A tryptophan on one of the target's helices was the landmark of this site, with charged side chains nearby and a stretch of largely hydrophobic strands alongside. The target was a 4-hydroxybenzoyl-CoA thioesterase family protein from Moellerella wisconsensis, and the binder a minibinder of 63 residues. All structures and outcomes described here were computed, and none was checked by experiment.

Target sequence: MASQIKVIGYHIDVFGHVNNARYLEFYEMERWAWLDKNQLKEWMMQNKIAMVAVNINVNYRIGAILGDQLTISSSIQKIGQKSAICYQQITRERNQTKELVSDAAITFVFIDLITNKALPITDKLRQILDLNDEN

Starting binder: SDEVEEELVRKIRAIYSEIGVDVSEEQARSKLRRHYALARRYYGEGMSLEEAMILMLLWSLPS

Predicted starting complex, target first:
């Protein structure tokens, strides 16, 4: 699953590159779009479970510029006992070459909204996460 | 209502405390208002309290 954004003047800082804060916004928008299209959202709402990001590690590798067409993608990289890692990438195409503009690792946990306690990632939840990782 | 907002602020703080992050009332309120506006843009009006909590906390970054 991926989102597309064209770089316009709104995104550009004084040095002619996309501001780092804009990359974080692009990542967040892609996560919302990803969640909107899959079973995980419905399962969490039915079971009163929240997904909470506890950390993000972002790499800014190439300064995107005006007119670049950015593709933002998401996948589940690792599923532990009580946390998981979502890996996100931003790529651009230039002269038919795909370049890695940025990537990010988001660590998240699931919280029971009734008890406010962190939940283990059970086999059922692993199965749902694996299904949502498919395009 | 203001009472619903205060309940959500307390809930957000409790959830972040569970994962070891101490957020102020002001920080929690800011997160609530920002993410609720975003959620409404995607899912429309008529959202329940629980739905708003789920969507607001999903993929949110600590800070």
């Amino acid at each position: 699953m991926a989102s597309q954004i064209k770089v316009i003047g709104y995104h550009i800082d004084v040095f002619g590159h996309v501001n780092n804060a804009r990359y974080l916004e692009f990542y967040e928008m892609e996560r919302w779009a990803w969640l909107d299209k899959n079973q995980l959202k419905e399962w969490m709402m039915q079971n009163k479970i929240a997904m909470v990001a506890v950390n993000i590690n972002v790499n800014y590798r190439i300064g995107a510029i005006l007119g670049d067409q950015l593709t933002i993608s998401s996948s589940i990289q690792k599923i532990g006992q009580k946390s998981a890692i979502c890996y996100q990438q931003i790529t651009r195409e230039r002269n038919q070459t795909k370049e890695l503009v940025s990537d990010a690792a988001i660590t998240f946990v699931f919280i029971d909204l009734i008890t406010n306690k962190a939940l283990p990632i059970t086999d059922k939840l692993r199965q749902i996460l694996d299904l949502n990782d498919e395009n | 209502s203001d009472e619903v907002e205060e309940e959500l602020v307390r809930k957000i703080r409790a959830i972040y405390s569970e994962i070891g992050v101490d957020v102020s009332e002001e920080q929690a309120r800011s997160k609530l208002r920002r993410h609720y506006a975003l959620a409404r843009r995607y899912y429309g009006e008529g959202m329940s309290l629980e739905e708003a909590m789920i969507l607001m906390l999903l993929w949110s970054l600590p800070s």

The binder began with its first helix against target Val52, Val54 and the segment from Ile111 to Ala118. Its second helix met Glu28 and that tryptophan, Trp32, while its third lay across target Leu35, Met44, Met45 and Met51. Each mutant was made from, and compared with, the best design so far, called the template.

The E51Q mutant was expected to leave affinity about the same. Glu51, in the binder's third helix, rested against target Met45, and glutamine did likewise. The two side chains are similar in shape, so this contact probably did not need the charge. The starting design remained the template.

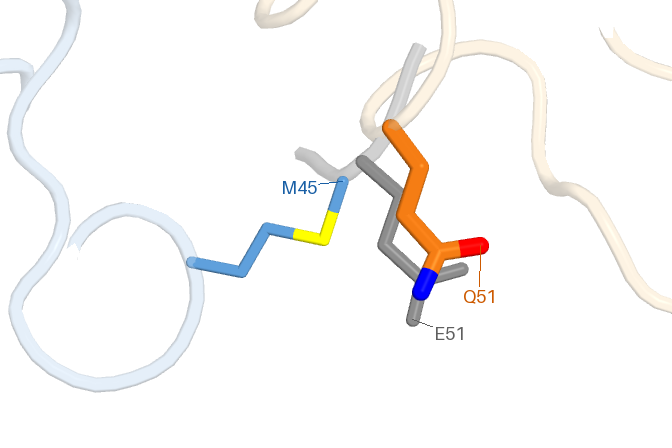
E51Q beside target Met45, with the old side chain in gray, the new one in orange and the target in blue. The close-ups each come from a single predicted structure, whose polar contacts are dashed; the discussion ignores those that don't recur across predictions.

L57F made little difference to predicted affinity. Leu57, also in the third helix, only grazed the target strand from Ala50 to Ala53. Phenylalanine settled against Ala50 and Val52 of that strand and formed a backbone hydrogen bond with Val52. The added contacts brought no evident benefit, and the replacement was not kept.

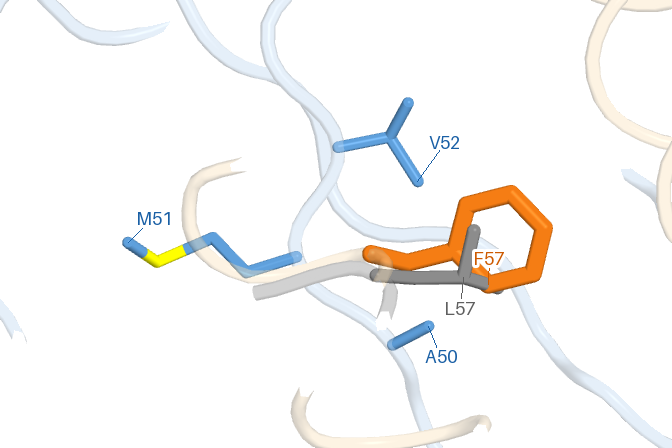
L57F with target Ala50, Met51 and Val52.

Together, L55P/L58I were expected to reduce affinity. In the third helix, Pro55 still touched target Trp32 but no longer reached Lys41, while Ile58 gave up the leucine's packing against target Leu35 and Met51 and its backbone hydrogen bond to Met51. Proline lacks the amide hydrogen that a helix uses, and isoleucine branches close to the backbone, so either could have disturbed this stretch.

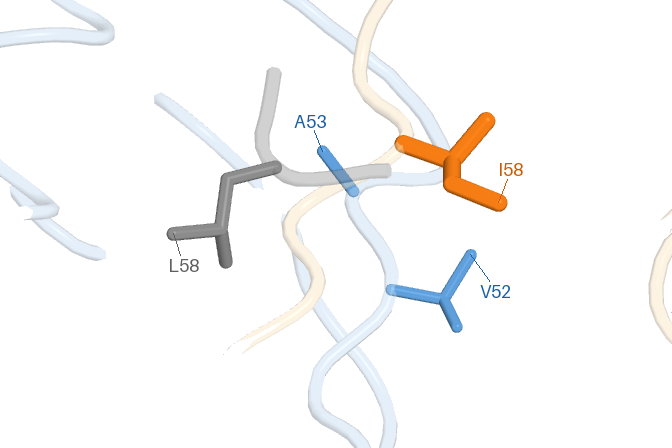
L58I near target Val52 and Ala53, with the old binder laid onto the new pose.

For K11A/E50R, the prediction was lower affinity. Lys11 in the first helix had hydrogen-bonded to target Asn116 and the backbone of Leu113, and Glu50 in the third had formed a salt bridge with target Lys48. Neither new residue held a stable contact. Alanine was presumably too short and arginine unsuitably charged, though their shares of the loss could not be separated.

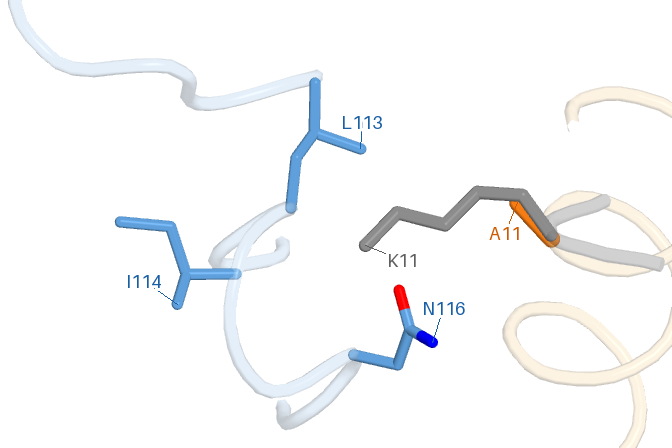
K11A with target Leu113, Ile114 and Asn116.

I15R was expected to reduce affinity sharply. Ile15, in the first helix, had packed against target Ile111, whereas the mutant could not be placed reliably on the target. With no new contacts to inspect, one could only infer that a long, charged side chain suited this hydrophobic spot poorly.

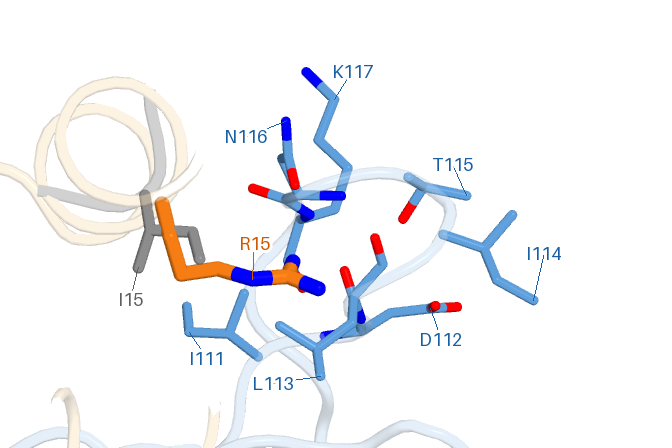
I15R laid onto the earlier design's pose, beside target residues Ile111 through Lys117.

With I19F, affinity was expected to fall. Ile19 in the first helix touched target Val54, and phenylalanine extended that contact to Val109 and Ile111. Its binder neighbour Glu18, however, lost its hold on target Lys117 and Ala118, including a hydrogen bond. The larger ring may have gained its packing by displacing this end of the helix.

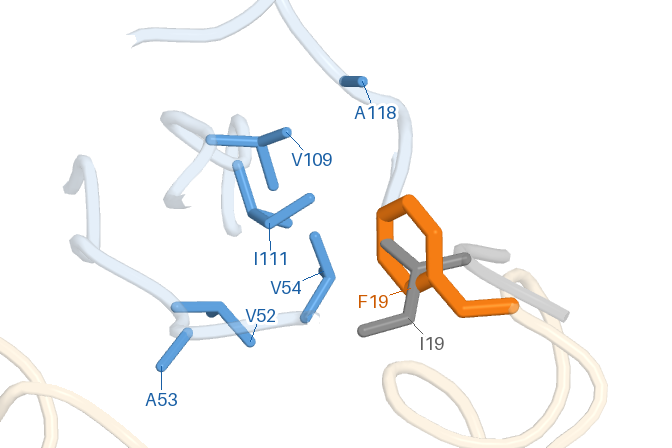
I19F among target Val52, Val54, Val109, Ile111 and Ala118.

The L58N replacement left expected affinity essentially unchanged. Asparagine preserved this third-helix position's contact with target Leu35 and still hydrogen-bonded to the backbone of Met51, although the packing against Met51 disappeared. Polar bonding may have made up for the lost hydrophobic surface. The template kept leucine.

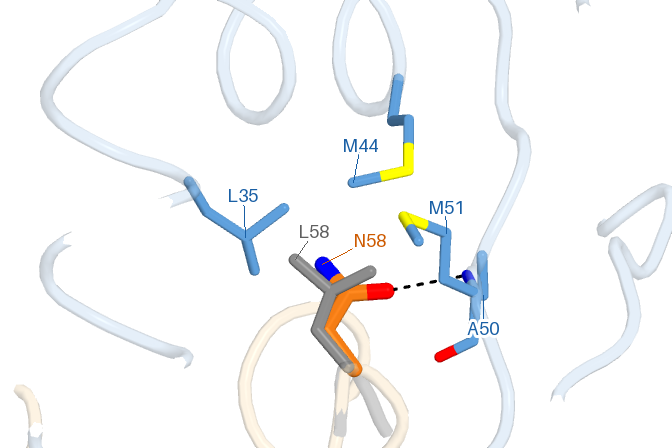
L58N with target Leu35, Met44, Ala50 and Met51.

K11D/L57W was expected to reduce affinity. No trustworthy arrangement of the complex emerged, so the new contacts were unknown. Aspartate reversed the charge of the lysine that had bonded to target Leu113 and Asn116, while tryptophan added bulk where leucine had skimmed the strand around target Val52. Either might have been responsible.

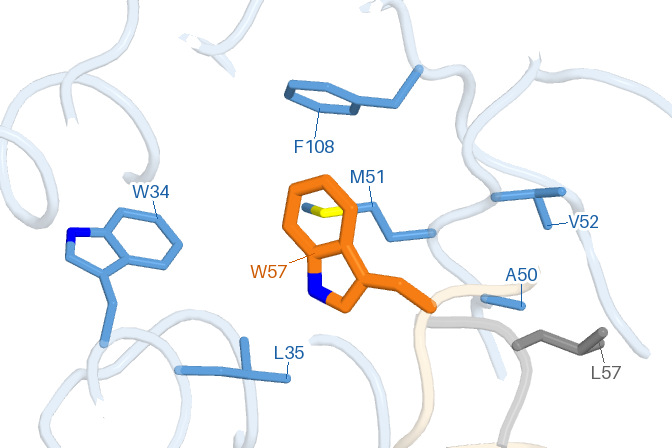
L57W laid onto the earlier design's pose, near target Trp34, Leu35, Met51, Val52 and Phe108.

The I15T/A39I mutant brought a large drop in predicted affinity. In the template, binder Ile15 lay against target Ile111, and Ala39 of the second helix against target Trp32. The mutant's placement was uncertain. Threonine could have weakened a hydrophobic contact, or isoleucine could have crowded the tryptophan.

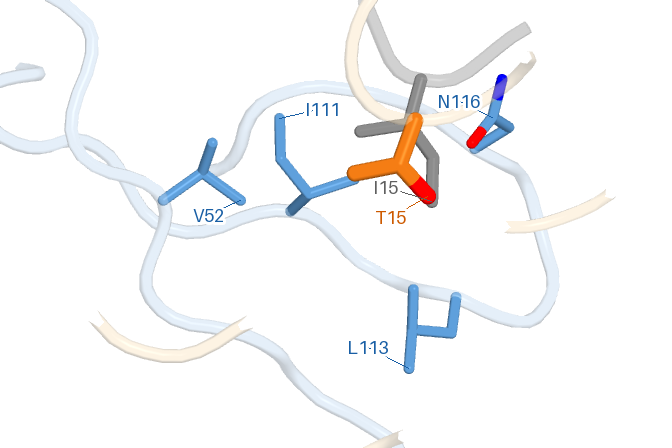
I15T with target Val52, Ile111, Leu113 and Asn116.

W59F was expected to enhance affinity. Near the end of the third helix, Trp59 had leaned on target Arg31, Trp34 and Met51. Phenylalanine kept the packing and backbone hydrogen bond with Arg31 but exchanged the other partners for Glu28, Trp32 and Leu35, suggesting that the smaller ring fitted better along the target helix. Elsewhere, binder Glu50 reached target Met45, binder Glu51 formed a salt bridge with target Lys41, and binder Leu57 gained a backbone hydrogen bond with target Ala53. This mutant became the template.

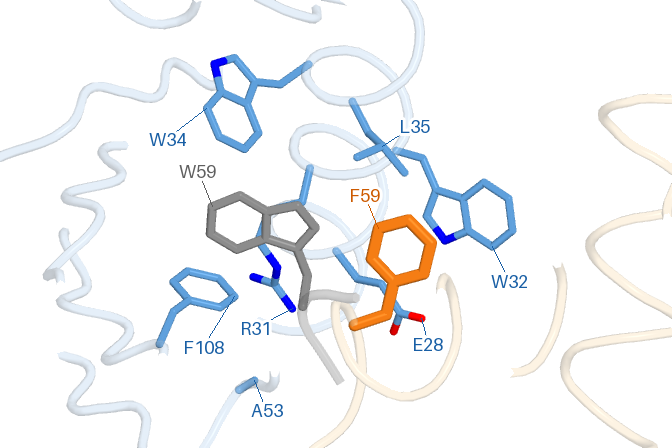
W59F among target Glu28, Arg31, Trp32, Trp34 and Leu35.

L55M lowered the expected affinity. Methionine touched the same target residues as leucine, namely Trp32, Leu35 and Lys41, so its own contacts did not explain the result. The binder did lose Glu51's salt bridge to target Lys41 and Leu61's contact with target Val54, perhaps because the third helix sat differently.

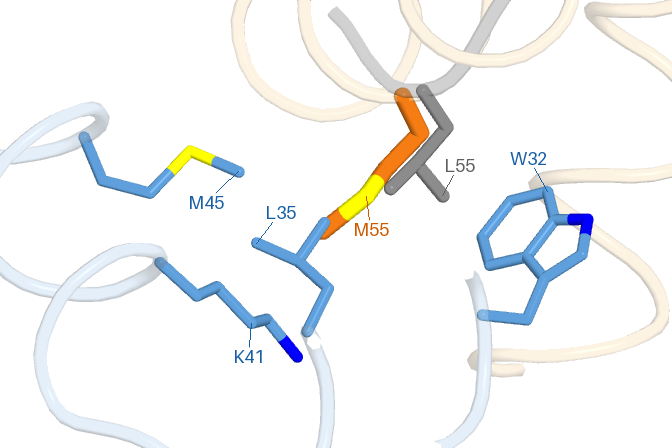
L55M with target Trp32, Leu35, Lys41 and Met45.

The E18L mutant was expected to reduce affinity greatly. From the first helix, Glu18 had packed against target Lys117 and Ala118, forming a salt bridge with the former and a hydrogen bond to the backbone of the latter. Leucine retained only the packing against Lys117. It can make neither polar interaction, which pointed to the carboxylate as the valuable part.

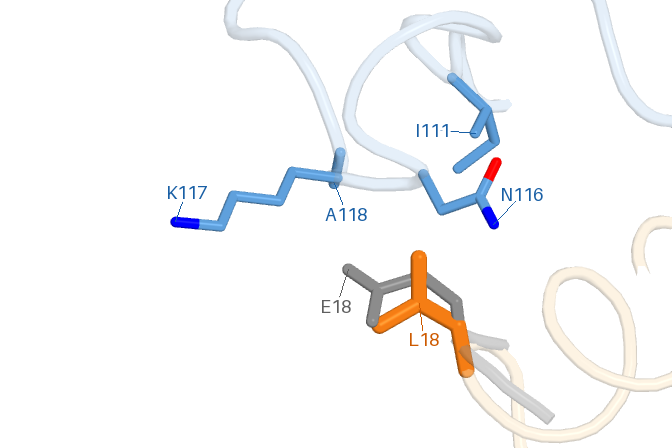
E18L beside target Ile111, Asn116, Lys117 and Ala118.

For L57I, predicted affinity fell steeply. In this template, binder Leu57 rested on target Val52 and shared a backbone hydrogen bond with Ala53, but isoleucine hardly reached that strand. Since phenylalanine had been tolerated in the earlier template, branching next to the backbone seemed a likelier problem than size.

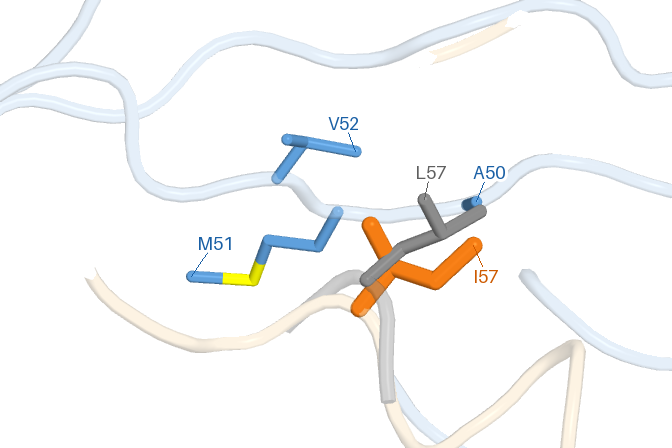
L57I with target Ala50, Met51 and Val52.

F59Y was expected to reduce affinity. Tyrosine kept the contacts with target Glu28 and Trp32 and the backbone hydrogen bond to Arg31, but no longer packed against Arg31 or Leu35. A hydroxyl is costly to bury without a partner, and it may have drawn the ring away from the seat that phenylalanine occupied.

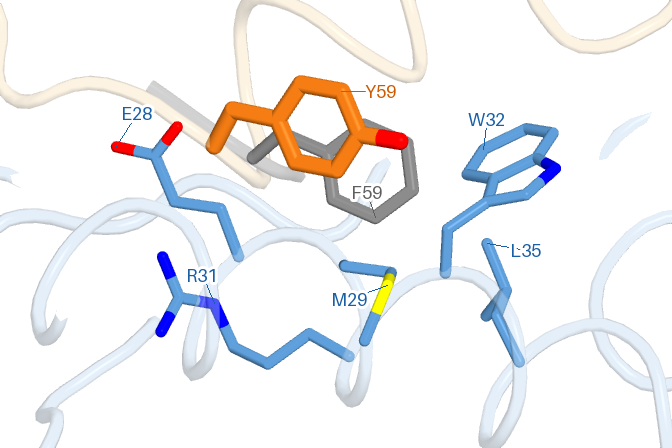
F59Y among target Glu28, Met29, Arg31, Trp32 and Leu35.

With A14H, the expected affinity was much lower. Both alanine and histidine touched target Asn116 from the first helix, so the direct contact offered little explanation. Binder Glu18, Glu50 and Glu51 lost interactions with target Ala118, Met45 and Lys41, respectively, hinting that the bulkier side chain shifted the whole binder.

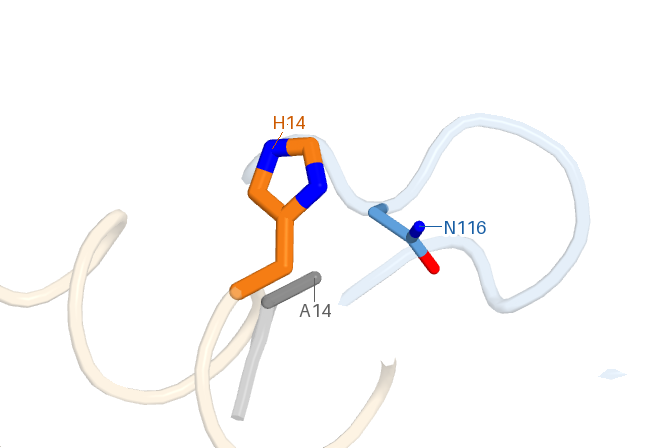
A14H next to target Asn116.

M53I was expected to reduce affinity by a wide margin. Met53 in the third helix only brushed target Leu113, and isoleucine had no lasting contact, a difference that seemed too small to account for the outcome. The effect may have been indirect, since binder Ile15 lost target Asn116, and binder Glu50 and Glu51 again lost their links to target Met45 and Lys41.

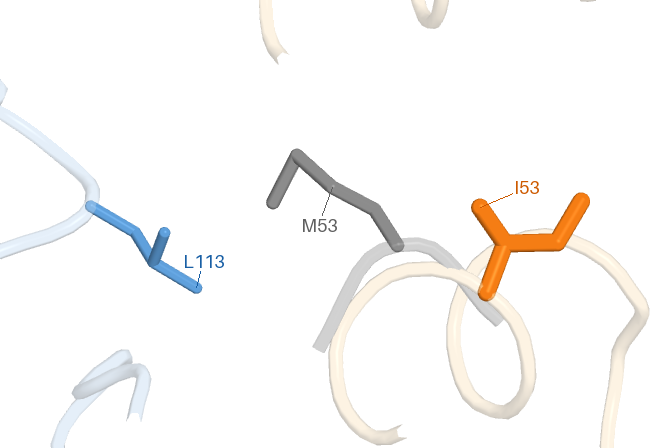
M53I next to target Leu113.

The V21A/Y42R mutant was expected to enhance affinity. Binder position 21, in a loop, made no consistent contact as either valine or alanine. Tyr42 in the second helix had none in this template either, whereas arginine lay against target Trp32 and formed a salt bridge with Asp36. Arginine can cover an aromatic ring while pairing with an acid, which made it a plausible contributor, but neither replacement was tested alone. Both entered the template.

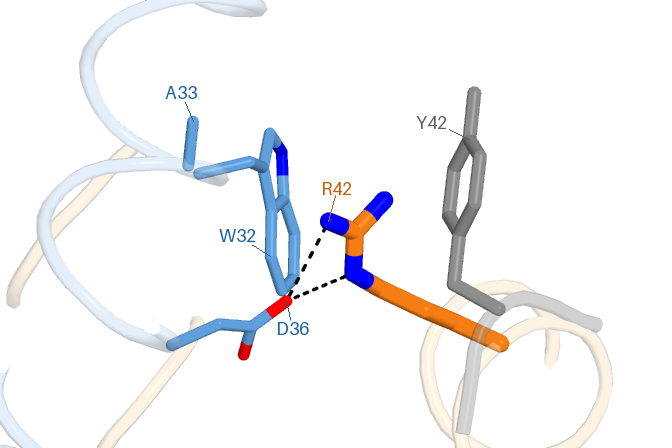
Y42R with target Trp32, Ala33 and Asp36.

M47E raised the predicted affinity. Met47, in the loop before the binder's third helix, had not engaged the target, but glutamate formed a salt bridge with target Lys41. That lysine already paired with binder Glu51, so the gain probably came from further matching its positive charge. Binder Lys11 and Tyr16 also picked up packing against target Asn116 and Val52, respectively. The replacement was carried forward.

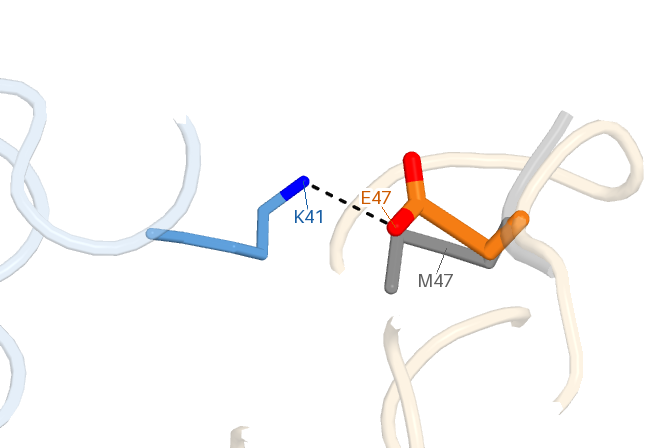
M47E beside target Lys41.

I15V/R42N was expected to reduce affinity severely. Binder Val15 still touched target Ile111 but fell short of Asn116, and binder Asn42 lost the arginine's contacts with target Trp32 and Asp36. Binder Tyr43 also came away from target Asp36 and Lys41. Both replacements shortened a side chain, so lost reach was a reasonable explanation, though neither could be singled out.

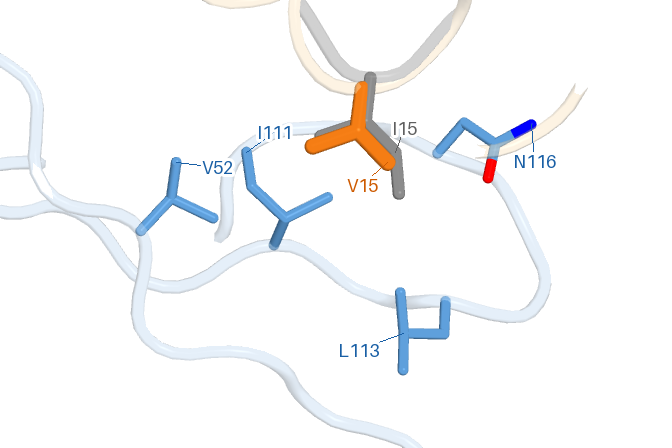
I15V with target Val52, Ile111, Leu113 and Asn116.

The best design overall was the template carrying V21A/Y42R/M47E/W59F. It was expected to have far higher affinity than the starting binder, and its interface was modelled with confidence.

Final binder: SDEVEEELVRKIRAIYSEIGADVSEEQARSKLRRHYALARRRYGEGESLEEAMILMLLFSLPS

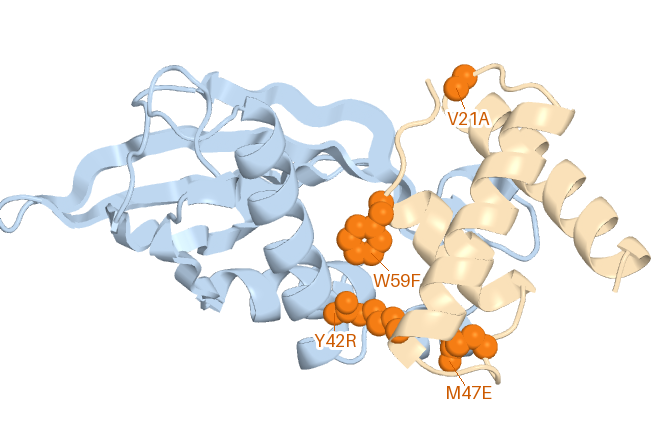
The whole final complex, with the target in pale blue, the binder in pale orange and the side chains that differ from the start as orange spheres.

Taken together, the predictions favored a binder that covered target Trp32 and the adjoining hydrophobic surface with well-fitted side chains. On the binder, that meant phenylalanine over tryptophan or tyrosine at position 59, leucine at 55, and leucine over isoleucine at 57, with Ile54 and Leu58 completing the patch. Around it they favored complementary charges: binder Arg42 by target Trp32 and Asp36, binder Glu47 and Glu51 by target Lys41, and binder Glu50 by target Lys48. Of these charges, only Glu47 had its benefit isolated.

Along the first helix, the predictions favored glutamate at 18 for target Lys117 and Ala118, a small residue at 14, isoleucine at 15 and 19, and probably lysine at 11. They argued against extra bulk at binder positions 14 and 19, arginine at 15, a hydrophobic residue at 18, isoleucine at 53 or 57 and, less certainly, proline within the third helix.